# Designing a minibinder for a DUF4240 domain-containing protein

The target is a DUF4240 domain-containing protein from Actinomycetes.

Target sequence: MDKQRFWKLIETARAEAEPQEVSARAAELLASRPESEIAASQQVLWDLLAESYRAPLWAAAYLINGGCSDDGFDYFRGWLLTQGQEVFEAALTDPDSLAGHPAVAAAAAEGLDLEDESALSIAWTAYEAGTGRELPADSFTISYPALDPSWDFDFDDAAELEARLPRLSALFGPA

Starting minibinder: RRRRFRISSFELAYRLARRYLRENPGGPSEEELLALLESFLESRGISPRVARIKAQAVVQALRRQ

Predicted starting complex, target first:
């Protein structure tokens, strides 16, 4: 298992399930794979979560969800994983690009949060389903990389957010 | 009001584990430590499965000290 195979798994799940069921479908598909491939997927998943642990993206999650704790940011990145490779990579490079995403526009219109906690356990769930055993504790690591200190400002500061994320601020900022 | 990046629940759990081990030199079993960390993470609203994943990763990180 590598990142490209993991993204293919997500793409297949997206083609086969409703948006809110993508994580469960990905776990079902993964559970039929060789045990070692399922276990390796745990580290691929948490590597993608580490790569997306970025202050600009957190500010975007804060705007979209009307606040975003550290755990809420895990869940937002879980949702982002379920949106596929193109959306994920675009959001990492330019979080303001999420303003053009249909699910983000719908969330703005309906006051919905974009979170998926179950995405964090796709490989864990698949391993138990496929083997009847708990994923070995030594098969993965979790990391939270250092955040860009130039983004260490009050995310309730509408002027700062508008200056940095103008498109998202237009959707979620005060009228 | 001051807004800063908060310490992750993972790092809080890690700090909790280190403090607990320091205050209890006889030490909990690894199973007891894992249960403590899971309970802490669940008390923050994290699902049992994600709490288990993070707690196991904390215990593994402690072994590397």
């Amino acid at each position: 298992m590598d990142k490209q195979r993991f993204w293919k798994l997500i793409e297949t799940a997206r083609a086969e399930a409703e948006p809110q069921e993508v994580s469960a479908r990905a776990a079902e598909l993964l559970a039929s794979r060789p045990e070692s491939e399922i276990a390796a997927s745990q580290q691929v998943l948490w590597d993608l979560l580490a790569e997306s642990y970025r202050a600009p993206l957190w500010a975007a999650a804060y705007l979209i969800n009307g606040g975003c704790s550290d755990d809420g940011f895990d869940y937002f990145r879980g949702w982002l994983l379920t949106q596929g490779q193109e959306v994920f990579e675009a959001a990492l490079t330019d979080p303001d690009s999420l303003a053009g995403h249909p699910a983000v526009a719908a969330a703005a219109a309906e006051g919905l949060d974009l979170e998926d906690e179950s995405a964090l356990s796709i490989a864990w769930t698949a391993y138990e389903a496929g083997t009847g055993r708990e994923l070995p504790a030594d098969s993965f690591t979790i990391s939270y990389p250092a955040l860009d200190p130039s983004w260490d400002f009050d995310f309730d500061d509408a002027a700062e957010l508008e200056a940095r994320l103008p498109r998202l601020s237009a959707l979620f900022g005060p009228a | 009001r001051r807004r800063r990046f908060r310490i992750s629940s993972f790092e809080l759990a890690y700090r909790l584990a280190r403090r607990y081990l320091r205050e209890n030199p006889g030490g909990p079993s690894e199973e007891e430590l894992l249960a403590l960390l899971e309970s802490f993470l669940e008390s923050r609203g994290i699902s049992p499965r994600v709490a288990r994943i993070k707690a196991q990763a904390v215990v593994q990180a402690l072994r590397r000290q």

All structures and binding effects described here are computed, not measured.

## Arg52→Lys

Arg52, in the binder's third helix, lies against target Trp124 and forms a salt bridge with Glu134. In the computational screen, Arg52→Lys is predicted to weaken binding. Lysine keeps both interactions, but binder Gln56 loses its hydrogen bond to Glu134 and binder Gln60 leaves Ala137. Arginine's broader guanidinium group may organize this patch better.

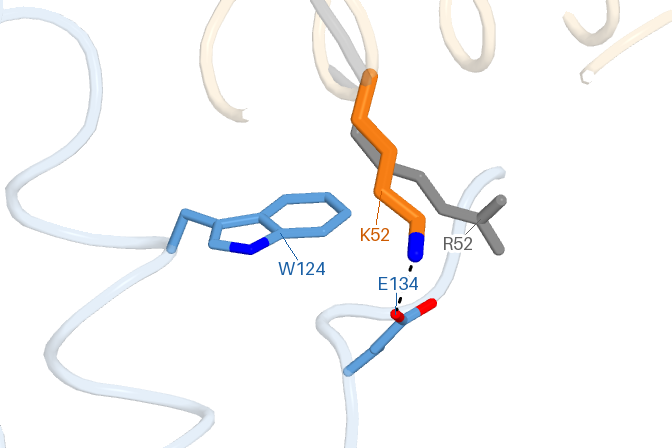
Arg52→Lys beside Trp124 and Glu134, with the old side chain gray, the new one orange and target residues blue. Throughout, dashed lines are the polar contacts of just the one model drawn; the text follows the consensus of the predictions, so the two can differ.

## Arg3→His, Gly45→Arg and Ala57→His

The binder's Arg3 has no persistent contact, loop residue Gly45 grazes target Tyr75, and Ala57, in helix 3, rests on target Ile142. Relative to the parent sequence, this mutant is predicted to bind far worse. It cannot be placed reliably on the target. Crowding at position 57 is plausible, though either other replacement could be responsible.

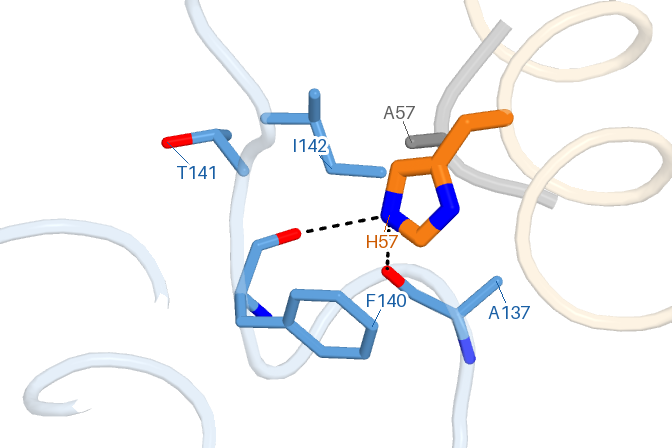
Ala57→His with target Ala137, Phe140, Thr141 and Ile142.

## Phe10→Tyr

Phe10, in the binder's first helix, sits against target Ile142 and Tyr144. When Phe10→Tyr is modeled, the complex is stabilized, and this becomes the parent sequence. The ring keeps the same partners. A hydroxyl might suit a partly exposed edge, but no new contact explains the gain.

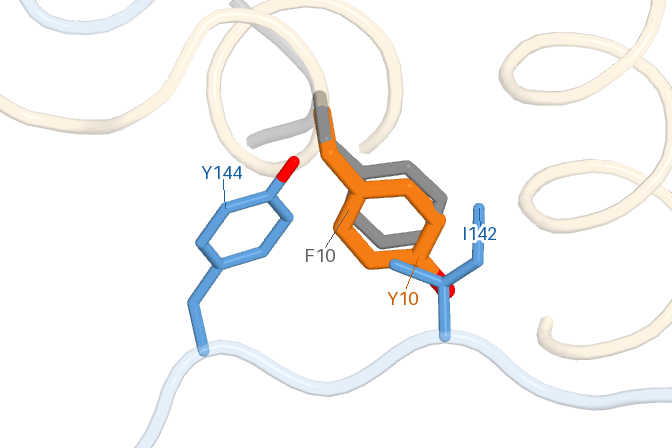
Phe10→Tyr with target Ile142 and Tyr144.

## Tyr10→Phe, Gln60→Lys and Arg64→Gln

Binder Tyr10 contacts target Ile142 and Tyr144. Late in helix 3, Gln60 meets target Ala137 and Asp138, while Arg64 brushes Asp138, Phe140 and Thr141. With these replacements, predicted binding appears diminished. Lys60 hydrogen-bonds to the backbone of Asp138 and Phe140, binder Arg63 pairs with Asp138, and Gln64 is disengaged. Undoing the favorable tyrosine probably contributes to the loss.

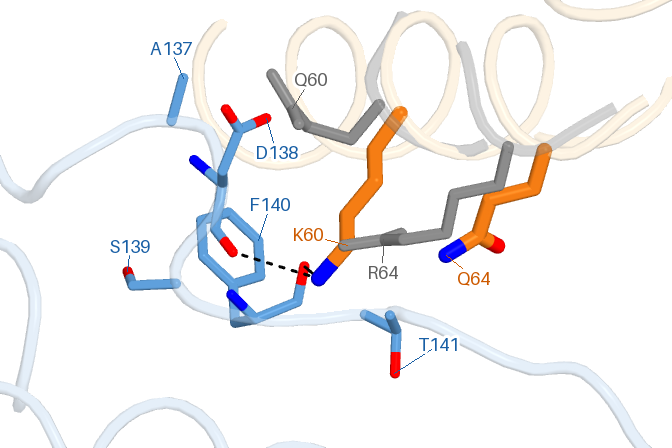
Gln60→Lys and Arg64→Gln beside the target segment from Ala137 to Thr141.

## Arg4→Pro, Arg49→Lys and Gln56→Ala

Arg4, in the binder's N-terminal loop, only skims target Asp152. In helix 3, Arg49 contacts target Ser121 and Trp124 and hydrogen-bonds to Thr125; Gln56 contacts Trp124 and Ala137 and hydrogen-bonds to Glu134. The combination is predicted to strengthen binding and is carried forward.

Pro4 settles against target Asp152, Phe153 and Phe155, and Lys49 retains arginine's contacts. Ala56 gives up the hydrogen bond, while neighboring Ala57 gains target Phe140. Proline may help by stiffening the loop and offering a nonpolar ring to the aromatics, but its share is not isolated.

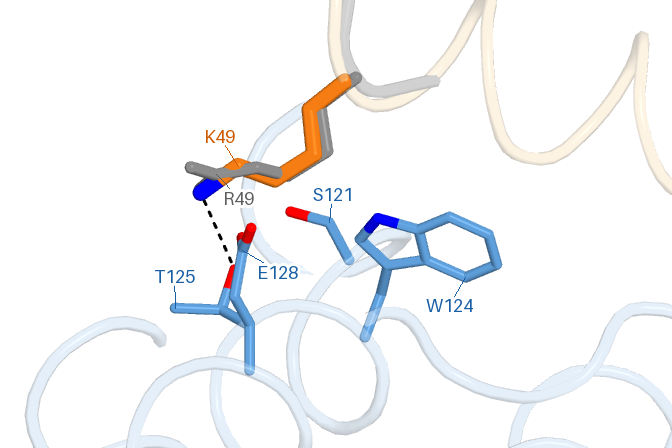
Arg49→Lys with target Ser121, Trp124, Thr125 and Glu128.

## Arg6→Met and Ser9→Asn

Binder Arg6 lightly contacts target Tyr53 and Trp58. Ser9, in helix 1, hydrogen-bonds to target Asp71 and, through the backbone, Asp70. This mutant probably binds worse than the parent sequence, according to the prediction. Asn9 keeps those bonds, but Met6 finds no partner, binder Ser8 leaves Tyr144, and binder Arg44 loses its salt bridges to both aspartates. The larger asparagine may disturb this acidic site.

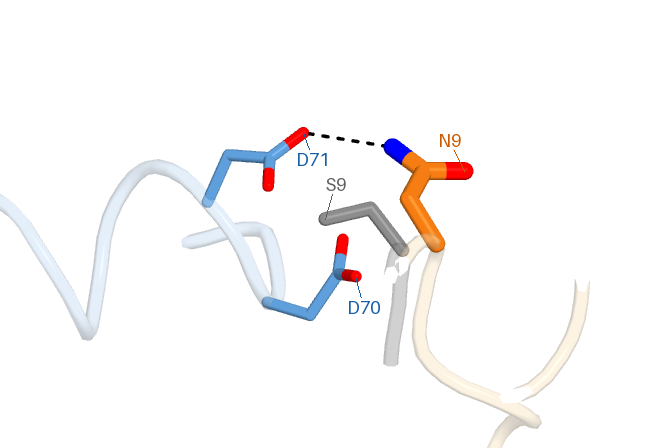
Ser9→Asn with target Asp70 and Asp71.

## Pro4→Arg, Phe5→Asp and Gln60→Leu

Binder Pro4 lies on target Asp152, Phe153 and Phe155; Phe5 nestles among Ala55, Trp58, Leu147, Trp151, Asp152 and Phe155; and Gln60 meets Ala137 and Asp138. Modeling these replacements destabilizes the complex. Arg4 and Asp5 both lose their hold, and Leu60 retains only Asp138. A carboxylate is probably a poor substitute for a ring in this largely hydrophobic pocket.

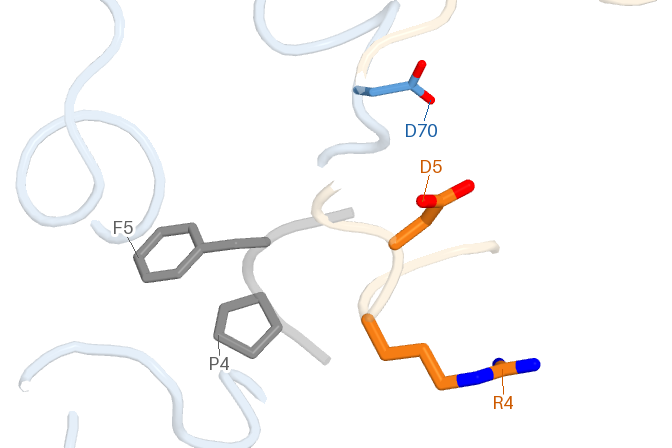
Phe5→Asp and Pro4→Arg near target Asp70, with the old binder laid onto the new pose.

## Arg2→Asp and Gln60→His

Binder Arg2 has glancing contacts with target Tyr62, Asp154 and Asp156, and Gln60 still meets Ala137 and Asp138. In the presence of these replacements, computed binding appears enhanced, giving a new parent sequence.

The pose shifts. Asp2 makes a backbone-to-backbone hydrogen bond with target Cys68 and rests on Ser69, while binder Arg1 engages Tyr62, Gly66 and Asp156. Binder Phe5 leaves Leu147 and Asp152, which Arg6 now contacts. His60 keeps glutamine's partners and adds a hydrogen bond to the target's Phe140 backbone. Either the reseated loop or the histidine could account for the gain.

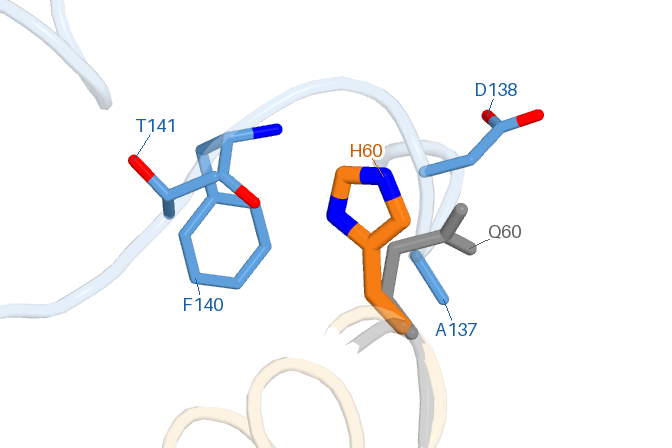
Gln60→His with target Ala137, Asp138, Phe140 and Thr141.

## Arg6→His and Ser8→His

Binder Arg6 now lies along target Trp58 and Leu147, pairs with Asp152 and makes a backbone hydrogen bond to Asp70. Ser8 touches target Tyr144. The pair of histidines is predicted to weaken binding. His8 adds target Tyr53 and Asp70, but His6 disengages and the binder's first two residues lose contacts. Histidine probably lacks the reach and dependable charge needed at position 6.

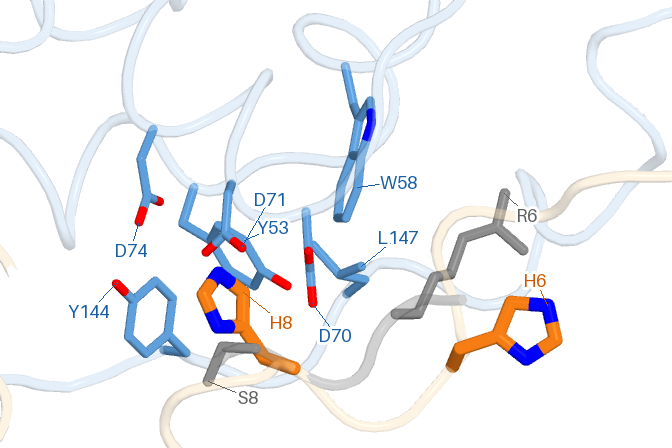
Arg6→His and Ser8→His among target Tyr53, Trp58, Asp70, Tyr144 and Leu147.

## Arg1→Thr, Pro4→Asp and Ile7→Ala

In the binder's N-terminal loop, Arg1 contacts target Tyr62, Gly66 and Asp156; Pro4 lies against Trp58, Tyr62 and Phe155; and Ile7 has a backbone bond to Asp70. Relative to the parent sequence, the mutant is expected to bind worse. Thr1 comes free, Asp4 only brushes Asp152, and Ala7 scarcely reaches Asp70. Binder Asp2 and Arg3 also lose their partners. A more negative loop probably suits this acidic surface poorly.

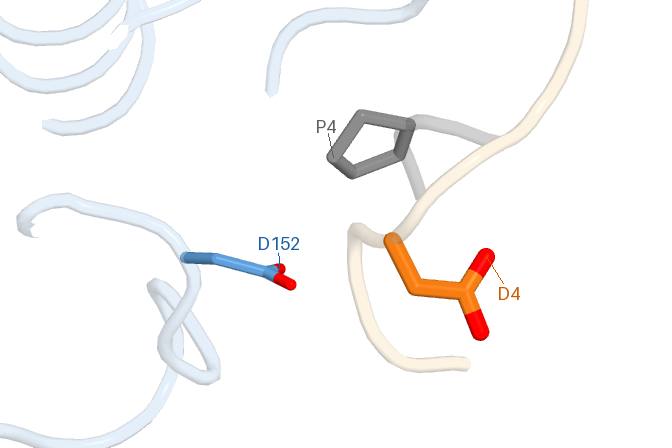
Pro4→Asp near target Asp152, with the old binder laid onto the new pose.

## Pro4→Arg, Ser47→Ala and His60→Asn

Binder Pro4 contacts target Trp58, Tyr62 and Phe155. Ser47, just before helix 3, hydrogen-bonds to target Glu117 through both backbone and side chain, and His60 bonds to the Phe140 backbone. The modeled complex is strongly destabilized. Asn60 preserves histidine's contacts, and Arg4 trades Tyr62 for a salt bridge to Asp152. However, Ala47 lacks the hydroxyl that bonded to Glu117, and binder Phe5 and Arg6 lose their backbone bonds to Asp70. These losses may outweigh the new charge pair.

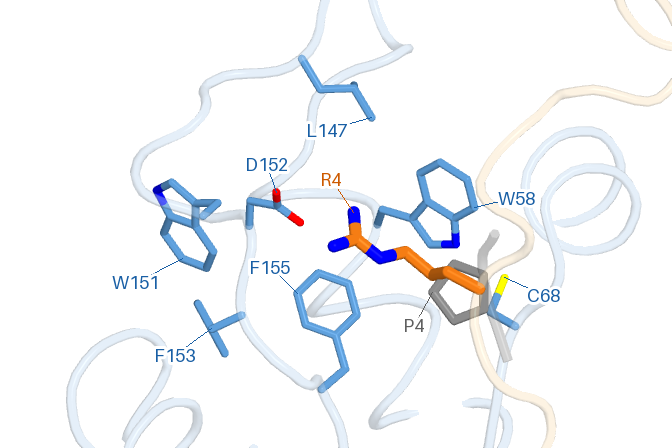
Pro4→Arg with target Trp58, Asp152 and Phe155.

## Pro4→Val, Arg44→Asn and Gly45→Val

Binder Pro4 sits against the same three aromatics. Arg44, in helix 2, forms a salt bridge with target Asp71, and Gly45 grazes Tyr75. With these replacements, predicted binding appears greatly diminished. Val4 keeps only Phe155, Asn44 loses the bridge, Val45 gains nothing, and binder Arg1 and Asp2 lose contacts. Valine may also strain a turn that glycine accommodates easily.

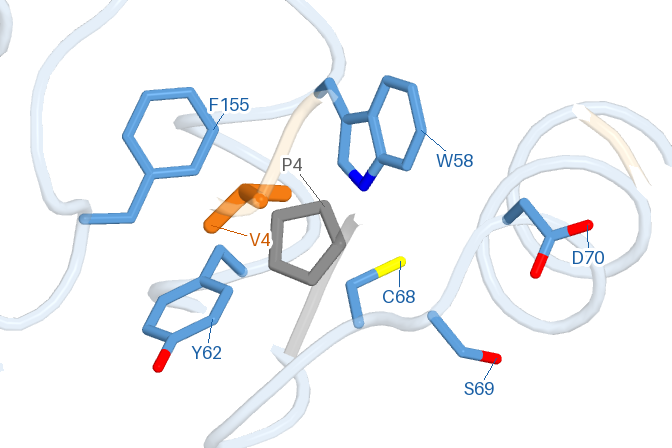
Pro4→Val with target Trp58, Tyr62 and Phe155.

## Ala57→Val and Arg63→Lys

In helix 3, binder Ala57 fits against target Phe140 and Ile142, while Arg63 has only a marginal contact with Asp138. The two replacements are predicted to weaken binding severely. No reliable binding mode emerges. Because the lysine is conservative and peripheral, the likelier cause is that position 57 has no room for valine, consistent with the earlier histidine mutant.

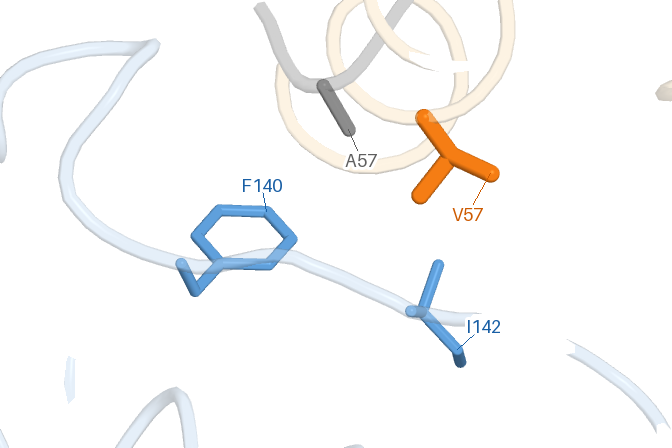
Ala57→Val with target Phe140 and Ile142.

## Arg3→Tyr, Pro4→Arg and Ser8→Thr

Binder Arg3 pairs with target Asp156, Pro4 rests on Trp58, Tyr62 and Phe155, and Ser8 touches Tyr144. The prediction is that this mutant binds worse than the parent sequence. Tyr3 moves to Asp154 and Thr8 adds Asp70, but Arg4 has no lasting partner and binder Asp2 leaves Cys68 and Ser69. Again, the loop's tip seems to loosen without proline.

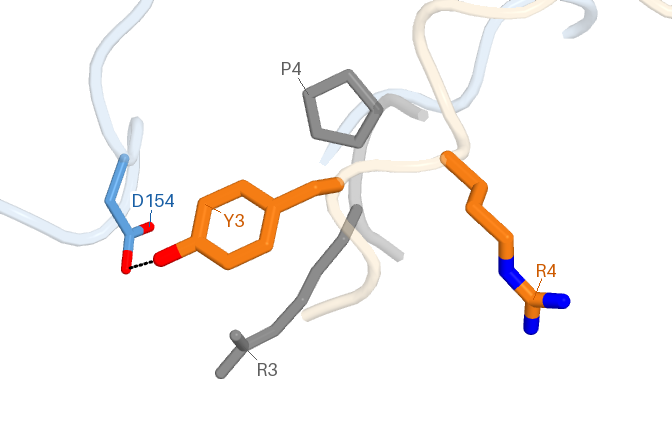
Arg3→Tyr and Pro4→Arg near target Asp154, with the old binder laid onto the new pose.

## Phe5→Asn, Ile46→Val and Arg64→Ser

Binder Phe5 makes a backbone bond to target Asp70, loop residue Ile46 leans on Asp71, and Arg64 has no stable partner. When these replacements are modeled, the complex is destabilized. Asn5 keeps the bond and Ser64 stays free, but Val46 only skims Asp71, Tyr75 and Glu117, and binder Arg44 loses its salt bridge. Isoleucine's extra carbon may help support the contacts around Asp71.

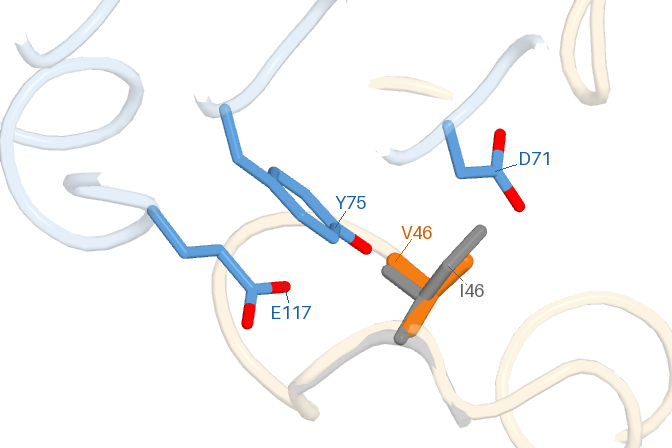
Ile46→Val with target Asp71, Tyr75 and Glu117.

## Phe5→His and Arg6→Ile

Binder Phe5 and Arg6 both make backbone bonds to target Asp70, and Arg6 also engages Trp58, Leu147 and Asp152. In the presence of these replacements, computed binding appears sharply diminished. His5 hydrogen-bonds to Asp152 instead, Ile6 detaches, and binder Arg1, Asp2 and Pro4 each lose a contact. A branched, uncharged residue probably cannot replace arginine's combination of long aliphatic stem and charged tip.

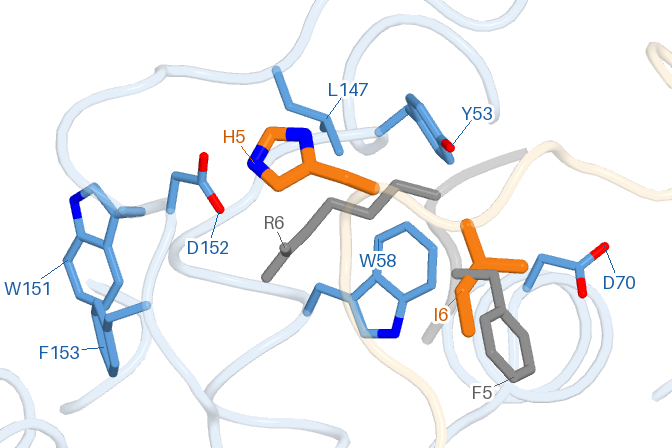
Arg6→Ile and Phe5→His among target Trp58, Asp70, Leu147 and Asp152.

## What the predictions favor

The best design carries Arg2→Asp, Arg4→Pro, Phe10→Tyr, Arg49→Lys, Gln56→Ala and Gln60→His. It is predicted to bind far better than the starting sequence, with a confidently modeled interface.

Final sequence: RDRPFRISSYELAYRLARRYLRENPGGPSEEELLALLESFLESRGISPKVARIKAAAVVHALRRQ

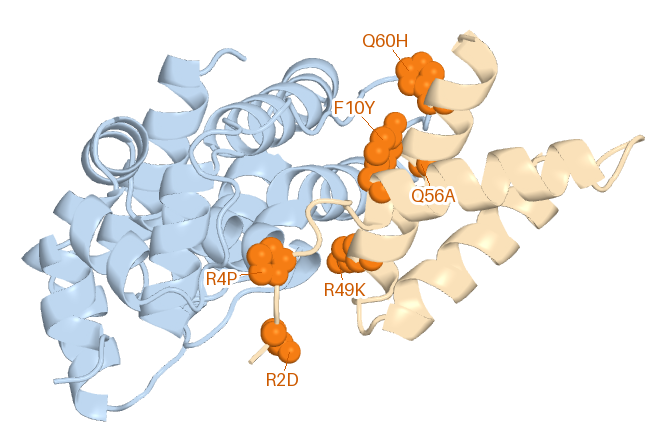
The final complex, with the target pale blue, the binder pale orange and side chains that differ from the start as orange spheres.

The predictions favor an extended N-terminal loop with positive charges for the target's aspartates: Arg1 and Arg3 at Asp156, and Arg6 at Asp152. Binder Pro4 meets the aromatics Trp58, Tyr62 and Phe155, while backbone bonds run from Asp2 to target Cys68 and from positions 5 to 7 to target Asp70. Tyrosine is preferred to phenylalanine at position 10.

Centrally, binder Ser9, Arg44, Ile46 and Lys54 surround target Asp71, and Ser47 offers a hydroxyl to Glu117. Helix 3 supplies nonpolar side chains that were never varied: Val50 against target Leu120, and Ile53 against Trp46, Trp124 and Phe140. Around them, the models favor arginine over lysine at 52, accept Lys49 and Ala56, and place His60 at the target's Phe140 backbone.

The changes to avoid appear to be enlarging Ala57, replacing Pro4, Arg6 or Gly45, and removing the side chains that hold target Asp71 and Glu117. These preferences come from combined replacements, so they are less certain than those at positions 10 and 52.